Interviewer: The target is a bacterial four-helix bundle protein: MKLDEFGALIKANELFDLVVEDILALERSFGIRRLADQQVGTADFIAANIEEGYGRGSQRVYAQFLIIARGSAQETKGPYGRMKHWFSAEKIEARQSLCDEIIGILTATITTLKSK

The starting antibody Fv, numbered sequentially along each chain, is: VH: EVQLVESGGGLVQPGGSLRLSCAASGFTLGDQEMNWVRQAPGKGLEWVGEIDTILGGTTTHYAESVKGRFTISRDDSKNSLYLQMNSLKTEDTAVYYCARSTIDIDDGSTVDFRLDPWGQGTTVTVSS VL: DIVMTQTPLSLSVTPGQPASISCKSSQSLLFDNGNTYLNWVLQKPGQSPQRLIYEVSNRDSGVPDRFSGSGSGTDFTLKISRVEAEDVGVYYCMQLYTDITFGQGTKLEIK

Modelled complex:
């Protein structure tokens, strides 16, 4: 399997594009700028850590970076629950569900990297 | 019993080549991260390199002291790891061990690695 | 490459006395997930190396409690509270942060 076929990376890149779209929709919105800027960073770190772990070329280092990427997905998920004043419940649920999909794939992958 | 046994060591002249083997028993070598570690006479342990699998693709990494001269490979049909050593130098004189990287993931969040098991080693002497 | 520096390179210890070995890394071994990838390994005479301590301070199964590890970041210590005759050998610190590198080793002998 090539890295660009890895489901977690595909979904992480999709999430990043959606987060950017959401943040652009908030332009000049009152009271949310700091949270919005942090959100772009945490979403980016999901893909960045998957890519770095793969590039290191060993399962032990890959596992370490996937654990970090999973943490970044959790950190992207949480703030959406506090954005009900700026986004619909439907959008928030969709973004959090995509984070949960990423977390699930990363968790399963990390488990397969454990020696049998 | 999980076991690793090295073979193929011997006396070789500088500039020569030698191929070491490491036979695994009690586990399938397959996708496991495997290492070569050497120890020159009276000296400490030196990691030589590793072979691993990432997303079904084989990867290798080498210490700078051997990069370009040594190649790690495996043969799944023989459950064996190999170290091809080319352009040998007197500094390559050592006991060569193979060792498995065992990955333990505690609680889904803590990753620990250990080299276990180790083989008993095979001796390579590079001299004129 | 991460350089691991051990001091001292040799120890001669009277049985029952303590011993302490220092290991310093050329960069922090603390990974962003909170793990510190530093192990201690003992090679007894005529044997293959064996792990004593993993992740700075955790004793491997069957390792006596007179062995303890401590440290953080770049500075690490292995202590033996009361050296016994069976403790002779060469002690290595070992980093697993990226690739694998060992310290130079500390040879422990009995006086």
């Amino acid at each position: 399997m090539k890295l660009d076929e890895f489901g977690a990376l595909i979904k992480a890149n999709e999430l990043f594009d959606l987060v950017v779209e959401d943040i652009l929709a908030l332009e000049r919105s009152f009271g949310i700028r700091r949270l919005a800027d942090q959100q772009v960073g945490t979403a980016d770190f999901i893909a960045a850590n998957i890519e770095e772990g793969y590039g290191r070329g060993s399962q032990r280092v890959y596992a370490q970076f996937l654990i970090i990427a999973r943490g970044s997905a959790q950190e992207t998920k949480g703030p959406y629950g506090r954005m009900k004043h700026w986004f619909s419940a439907e959008k928030i649920e969709a973004r959090q569900s995509l984070c949960d999909e990423i977390i699930g794939i990363l968790t399963a992958t990390i488990t397969t990297l454990k020696s049998k | 019993e999980v076991q690793l046994v090295e073979s193929g060591g011997g006396l070789v002249q500088p500039g020569g080549s030698l191929r070491l083997s490491c036979a695994a028993s009690g586990f399938t070598l397959g996708d496991q991260e495997m290492n070569w570690v050497r120890q020159a006479p009276g000296k400490g342990l030196e990691w030589v390199g590793e072979i691993d699998t990432i997303l079904g693709g084989t990867t290798t990494h080498y210490a700078e002291s051997v990069k370009g001269r040594f190649t790690i490979s495996r043969d799944d049909s023989k459950n064996s790891l190999y170290l091809q050593m080319n352009s040998l130098k007197t500094e390559d004189t050592a006991v060569y061990y193979c060792a498995r990287s065992t990955i333990d993931i505690d609680d889904g969040s803590t990753v620990d690695f250990r080299l276990d098991p180790w083989g008993q080693g095979t001796t390579v002497t590079v001299s004129s | 490459d991460i350089v691991m520096t051990q001091t001292p390179l040799s120890l001669s210890v009277t049985p029952g006395q303590p011993a302490s070995i220092s290991c310093k890394s050329s960069q922090s071994l603390l990974f962003d997930n909170g793990n510190t990838y530093l192990n201690w390994v003992l090679q007894k005479p005529g044997q293959s190396p064996q792990r004593l301590i993993y992740e700075v301070s955790n004793r491997d199964s069957g390792v006596p409690d007179r062995f303890s590890g401590s440290g953080s970041g770049t500075d690490f210590t292995l202590k033996i509270s009361r050296v016994e005759a069976e403790d002779v050998g060469v002690y290595y610190c070992m980093q697993l942060y990226t690739d694998i590198t060992f310290g130079q080793g500390t040879k422990l002998e009995i006086k």

Designer: Every structure and binding effect here is computed rather than measured.

Interviewer: Any binding penalty from heavy-chain Glu33→Ala?

Designer: None; it's a predicted bonus, and this variant becomes the incumbent. Glutamate forms a salt bridge with target Arg60, whereas alanine only grazes target Gln59. The contacts don't explain the gain.

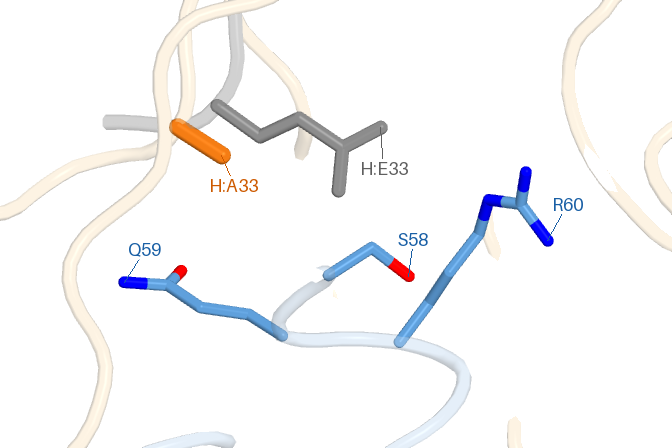
Heavy-chain Glu33→Ala near target Gln59 and Arg60, with the old side chain gray, the new orange and target residues blue. In every panel, a dashed line is a polar contact in that particular model; the discussion ignores those that don't recur across predictions.

Interviewer: How would binding shift with heavy-chain Ile54→Thr?

Designer: It is predicted to weaken sharply. Isoleucine rests against target Tyr54, Gly57, Ser58, Gln59 and Tyr62, and with threonine no reliable pose emerges. A smaller, more polar side chain probably covers this partly aromatic patch poorly.

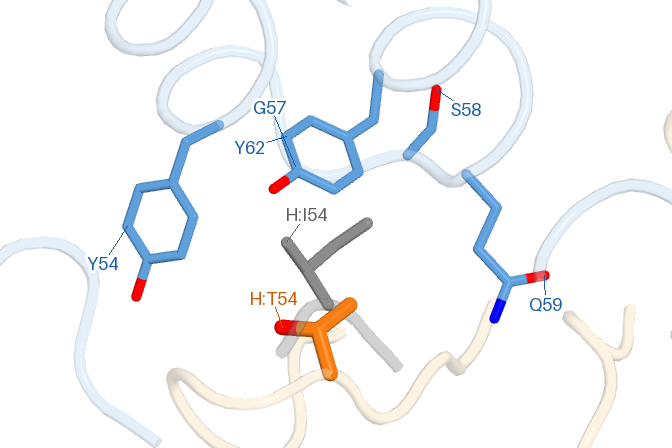
Heavy-chain Ile54→Thr overlaid on the earlier pose, beside target Tyr54 and Tyr62.

Interviewer: In which direction does heavy-chain Asp52→Glu/Phe113→His push binding?

Designer: Steeply downward, in the prediction. Asp52 hydrogen-bonds to the target's Gln59 backbone, and Phe113 lies against target Arg60. The variant has no dependable pose, and either the longer acid or the more polar ring could be responsible.

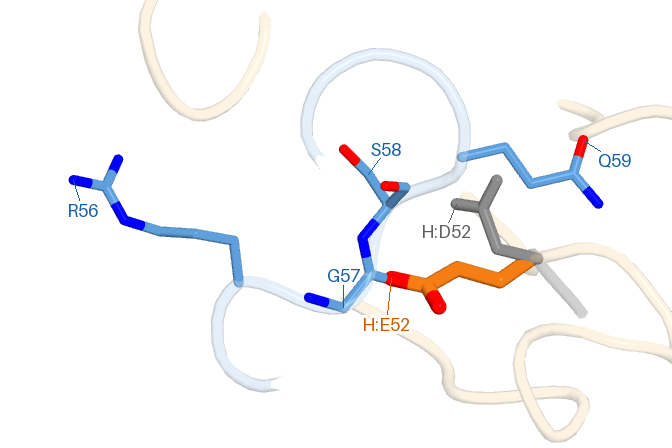
Heavy-chain Asp52→Glu overlaid on the earlier pose, beside target Ser58 and Gln59.

Interviewer: Is heavy-chain Leu55→Ala/Ile105→Thr worth synthesizing for tighter binding?

Designer: No, predicted binding is far worse, with no clear placement. Leu55 covers target Met1, Leu3, Phe6 and Tyr54, while Ile105 meets target Ile110. Trimming both plausibly sacrifices too much hydrophobic contact.

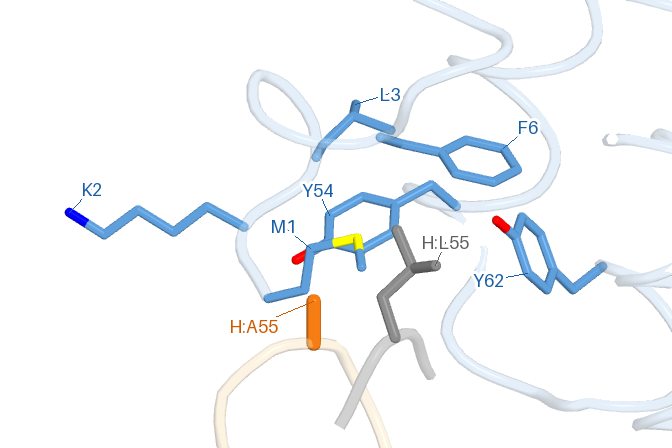
Heavy-chain Leu55→Ala overlaid on the earlier pose, beside target Met1, Leu3 and Phe6.

Interviewer: Does heavy-chain Asp52→Pro/Leu55→Phe hold onto the target as well as the incumbent?

Designer: No, it is expected to hold less well. Proline still touches target Gln59 but loses the hydrogen bond, and heavy-chain Asp31 and Thr53 lose theirs to that residue too. Phenylalanine leaves leucine's patch for target Thr112, suggesting a displaced loop.

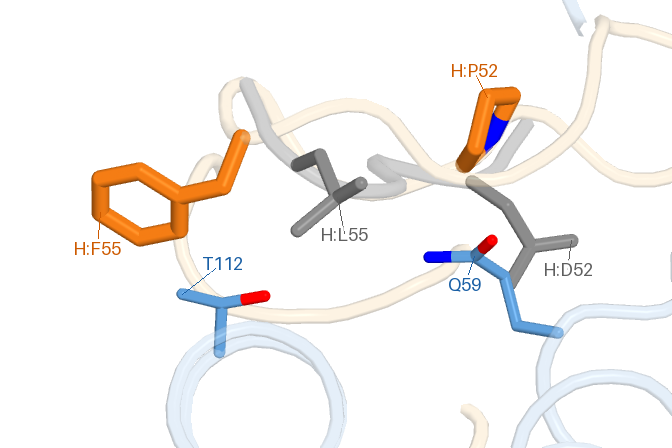
Heavy-chain Asp52→Pro/Leu55→Phe near target Gln59 and Thr112, with the old binder overlaid on the new pose.

Interviewer: Heavy-chain Asp52→Arg/light-chain Phe31→Val: keep or toss?

Designer: Toss; computed binding falls steeply and the pose is uncertain. Arginine may crowd the target's Ser58 and Gln59, while valine probably cannot match phenylalanine's coverage of target Gln64, Phe65 and Ile68.

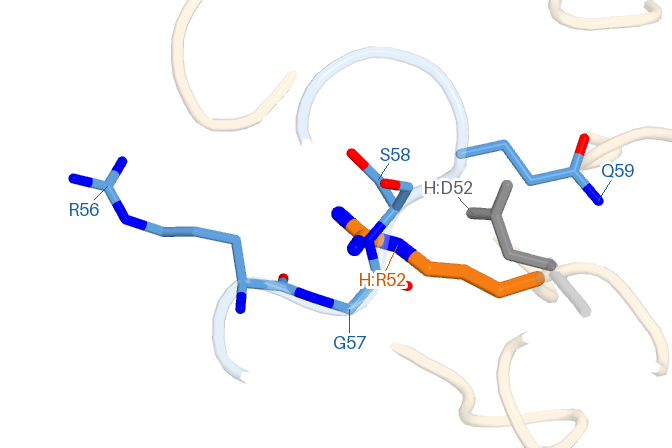
Heavy-chain Asp52→Arg overlaid on the earlier pose, beside target Arg56, Ser58 and Gln59.

Interviewer: Any penalty from heavy-chain Gly108→Pro/Phe113→Tyr?

Designer: Yes, a large predicted one, with no trustworthy pose. Glycine's backbone hydrogen-bonds to target Arg70, and proline could distort that geometry. Tyrosine also adds a hydroxyl to the ring against target Arg60, so the cause stays open.

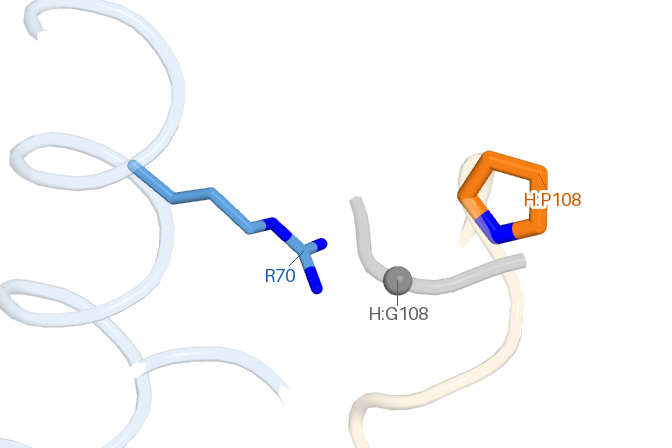
Heavy-chain Gly108→Pro overlaid on the earlier pose, beside target Arg70.

Interviewer: How would binding respond to heavy-chain Ile103→Asp?

Designer: It is expected to weaken greatly. Isoleucine nestles against target Gln59 and Arg60; aspartate yields no settled pose. Despite the nearby positive charge, this position seems to need nonpolar bulk.

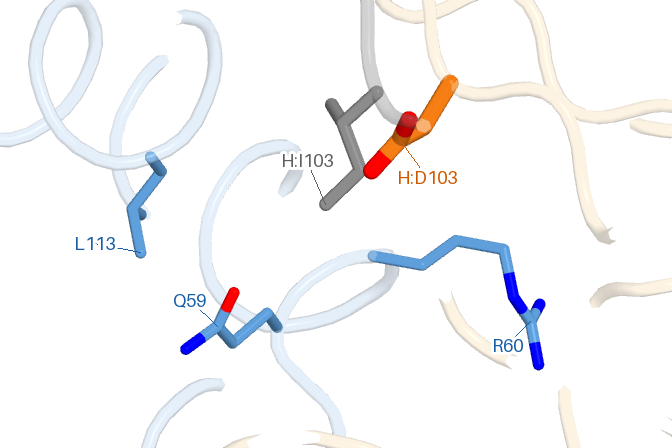
Heavy-chain Ile103→Asp near target Gln59, Arg60 and Leu113.

Interviewer: Which way does heavy-chain Gln32→Asp/Leu55→Glu push binding?

Designer: Nowhere much, by prediction, so the incumbent stays. Position 32 loses its faint touch on target Lys116, and Glu55 meets target Thr107 instead of the hydrophobic patch. The pose differs, so this doesn't show that the patch tolerates charge.

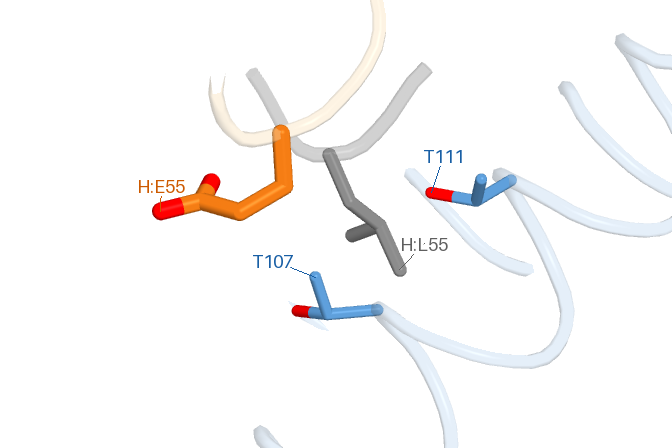
Heavy-chain Leu55→Glu near target Thr107 and Thr111, with the old binder overlaid on the new pose.

Interviewer: Is heavy-chain Leu55→Ile/light-chain Ile100→Asn worth making?

Designer: No, modelled binding is much weaker, and the placement is unresolved. Isoleucine branches earlier than leucine and may fit poorly around target Leu3. Light-chain Ile100 only brushes target Arg60, but making it polar could also matter.

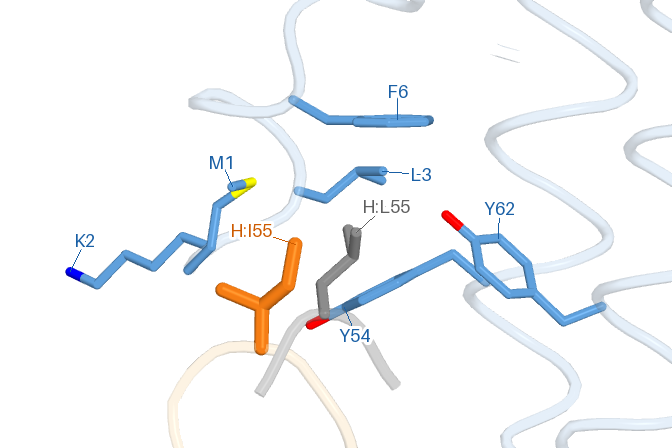
Heavy-chain Leu55→Ile overlaid on the earlier pose, beside target Met1, Leu3 and Phe6.

Interviewer: Does heavy-chain Ile54→Phe/light-chain Asp99→Trp hold on as well?

Designer: No, its predicted grip is weaker. Phenylalanine may be too bulky for isoleucine's place by target Tyr54 and Tyr62, and tryptophan enlarges a residue that just skims target Arg60. Without a reliable pose, crowding remains a guess.

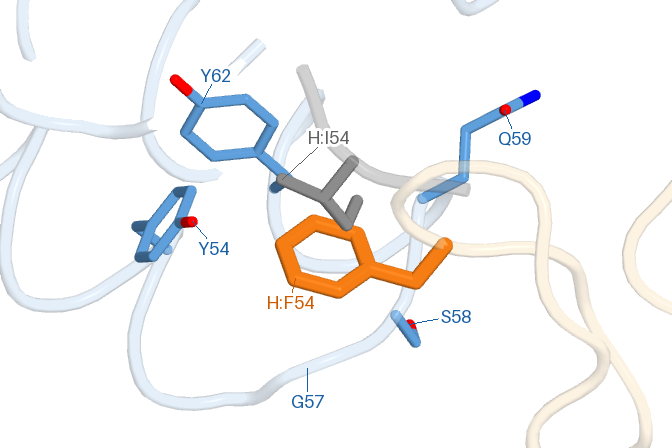
Heavy-chain Ile54→Phe near target Tyr54, Gln59 and Tyr62.

Interviewer: Heavy-chain Ile103→Val: keep or toss?

Designer: Toss; predicted binding worsens greatly, leaving no convincing pose. Valine is still hydrophobic and only one carbon smaller, which suggests that the fit against target Gln59 and Arg60 depends on isoleucine's full reach.

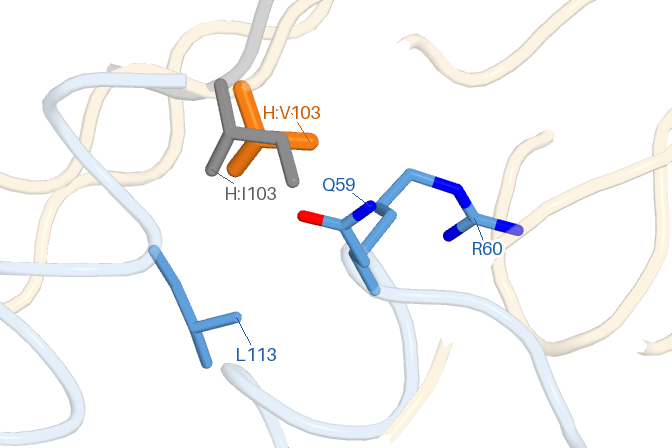
Heavy-chain Ile103→Val near target Gln59, Arg60 and Leu113.

Interviewer: Any penalty from heavy-chain Ala33→Leu/light-chain Leu96→Asp?

Designer: Yes, a large computed penalty, and the new contacts are uncertain. Leu96 lies against target Arg60 and hydrogen-bonds to it through the backbone. Aspartate may spoil that fit, or leucine may crowd the spot where alanine scarcely reaches target Gln59.

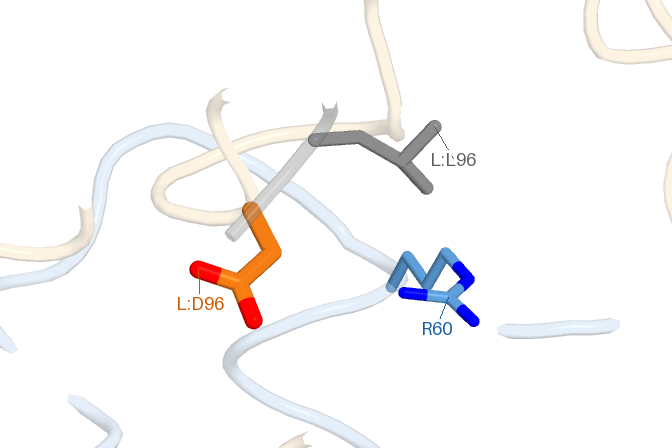
Light-chain Leu96→Asp near target Arg60.

Interviewer: How would binding shift with heavy-chain Ala33→Glu/light-chain Tyr37→Asn?

Designer: It is predicted to strengthen greatly, making this the incumbent. Heavy-chain Glu33 and Glu50 both regain salt bridges to target Arg60. Asparagine gives up tyrosine's packing and hydrogen bond with target Gln64, but light-chain Asn35 now bonds there, and heavy-chain Ile105 reaches target Ile67.

With Glu33 restored, only light-chain Asn37 differs from the start, so it accounts for the advantage over that design. Perhaps its smaller size lets neighbouring residues settle against the helix.

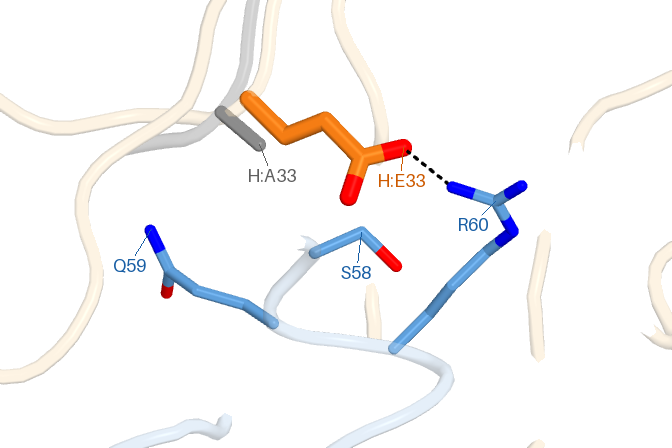
Heavy-chain Ala33→Glu near target Ser58, Gln59 and Arg60.

Interviewer: In which direction does heavy-chain Thr110→Ser push binding?

Designer: Downward, in the prediction. Threonine grazes target Ile67, while serine makes no lasting contact, and heavy-chain Ile105 loses its hold on Ile67 too. Threonine's methyl group may help shape the loop.

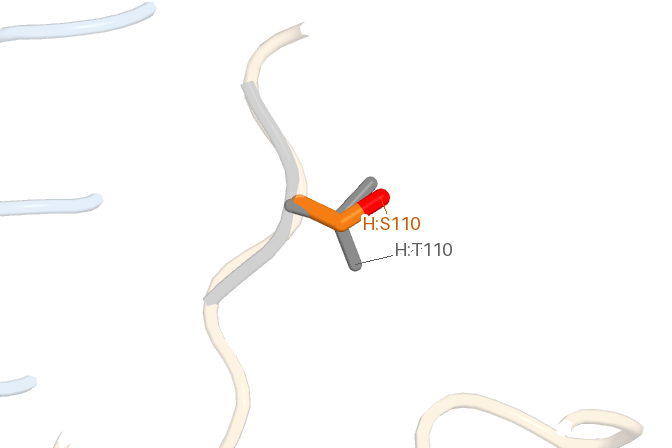
Heavy-chain Thr110→Ser, with no target residue close enough to draw.

Interviewer: Is heavy-chain Val111→Glu/light-chain Ile100→Glu worth synthesizing?

Designer: No, it is expected to bind worse. Glu100 keeps contact with target Arg60 and adds a salt bridge, but Glu111 trades valine's contacts with target Ala63 and Gln64 for Ile67. Heavy-chain Asp52 also loses a hydrogen bond to target Gln59. Partly burying two charges may cost more than one bridge repays.

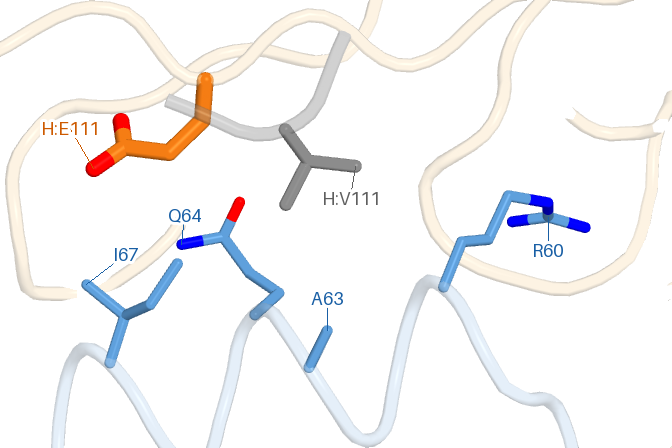
Heavy-chain Val111→Glu near target Ala63, Gln64 and Ile67.

Interviewer: Heavy-chain Gln32→Asp/light-chain Thr98→Gly: keep or toss?

Designer: Keep; predicted binding improves, and this becomes the incumbent. Position 32 still only skims target Gln59, and glycine retains threonine's backbone hydrogen bond to target Arg60. Elsewhere, heavy-chain Glu33 gains a hydrogen bond to target Gln59 as heavy-chain Asp52 loses one, and light-chain Asn37 bonds to target Gln64. The benefit looks indirect, and neither change can take sole credit.

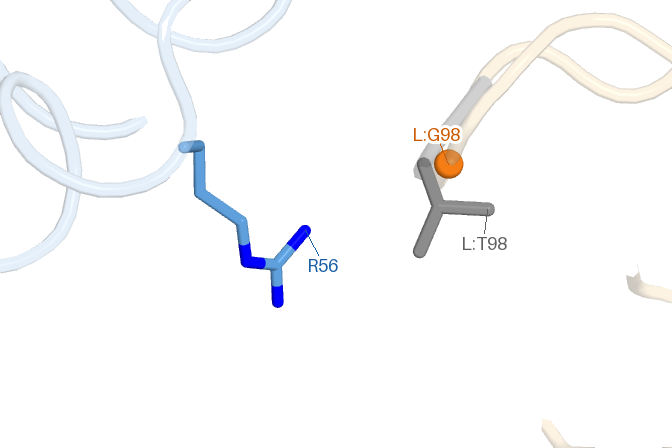
Light-chain Thr98→Gly near target Arg56.

Interviewer: Which design ranks highest overall?

Designer: The one carrying heavy-chain Gln32→Asp and light-chain Tyr37→Asn/Thr98→Gly, predicted to bind far better than the start: VH: EVQLVESGGGLVQPGGSLRLSCAASGFTLGDDEMNWVRQAPGKGLEWVGEIDTILGGTTTHYAESVKGRFTISRDDSKNSLYLQMNSLKTEDTAVYYCARSTIDIDDGSTVDFRLDPWGQGTTVTVSS VL: DIVMTQTPLSLSVTPGQPASISCKSSQSLLFDNGNTNLNWVLQKPGQSPQRLIYEVSNRDSGVPDRFSGSGSGTDFTLKISRVEAEDVGVYYCMQLYGDITFGQGTKLEIK

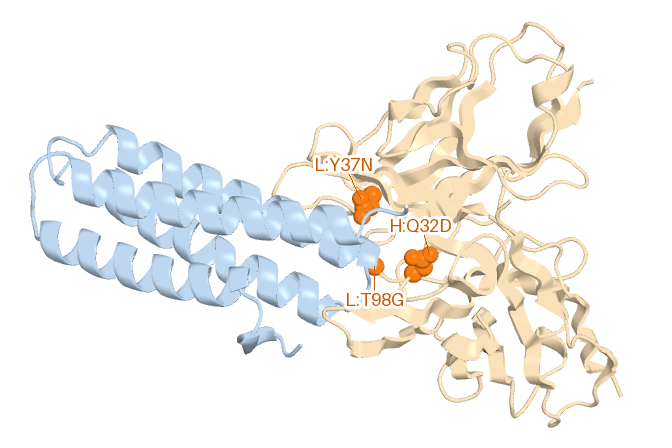
The final complex, with the target pale blue, the binder pale orange and side chains that differ from the start as orange spheres.

Interviewer: What does this target want from a binder?

Designer: The predictions favor surrounding target Arg60 with both charge and nonpolar surface. Heavy-chain Glu33 and Glu50 supply the acids, although alanine outranks Glu33 in the starting background. Heavy-chain Ile103 and Phe113 and light-chain Leu96 and Ile100 supply the packing. Next door, target Gln59 takes hydrogen bonds from heavy-chain Asp31, Glu33, Asp52 and Thr53.

They also favor well-fitted hydrophobic side chains on the flanks: heavy-chain Ile54 by target Tyr54 and Tyr62, heavy-chain Leu55 by target Leu3 and Phe6, heavy-chain Ile105 by target Ile67 and Ile110, and light-chain Phe31 by target Phe65 and Ile68. Near target Gln64, they prefer asparagine to tyrosine at light-chain 37, and they favor heavy-chain Asp32 with light-chain Gly98 as a pair.

The clearest things to avoid are smaller or more polar replacements for heavy-chain Ile54 and Ile103, and removing the methyl of heavy-chain Thr110. Extra acids around target Arg60 are no shortcut either: every variant placing one at heavy-chain 103 or light-chain 96 or 100 is predicted to bind worse.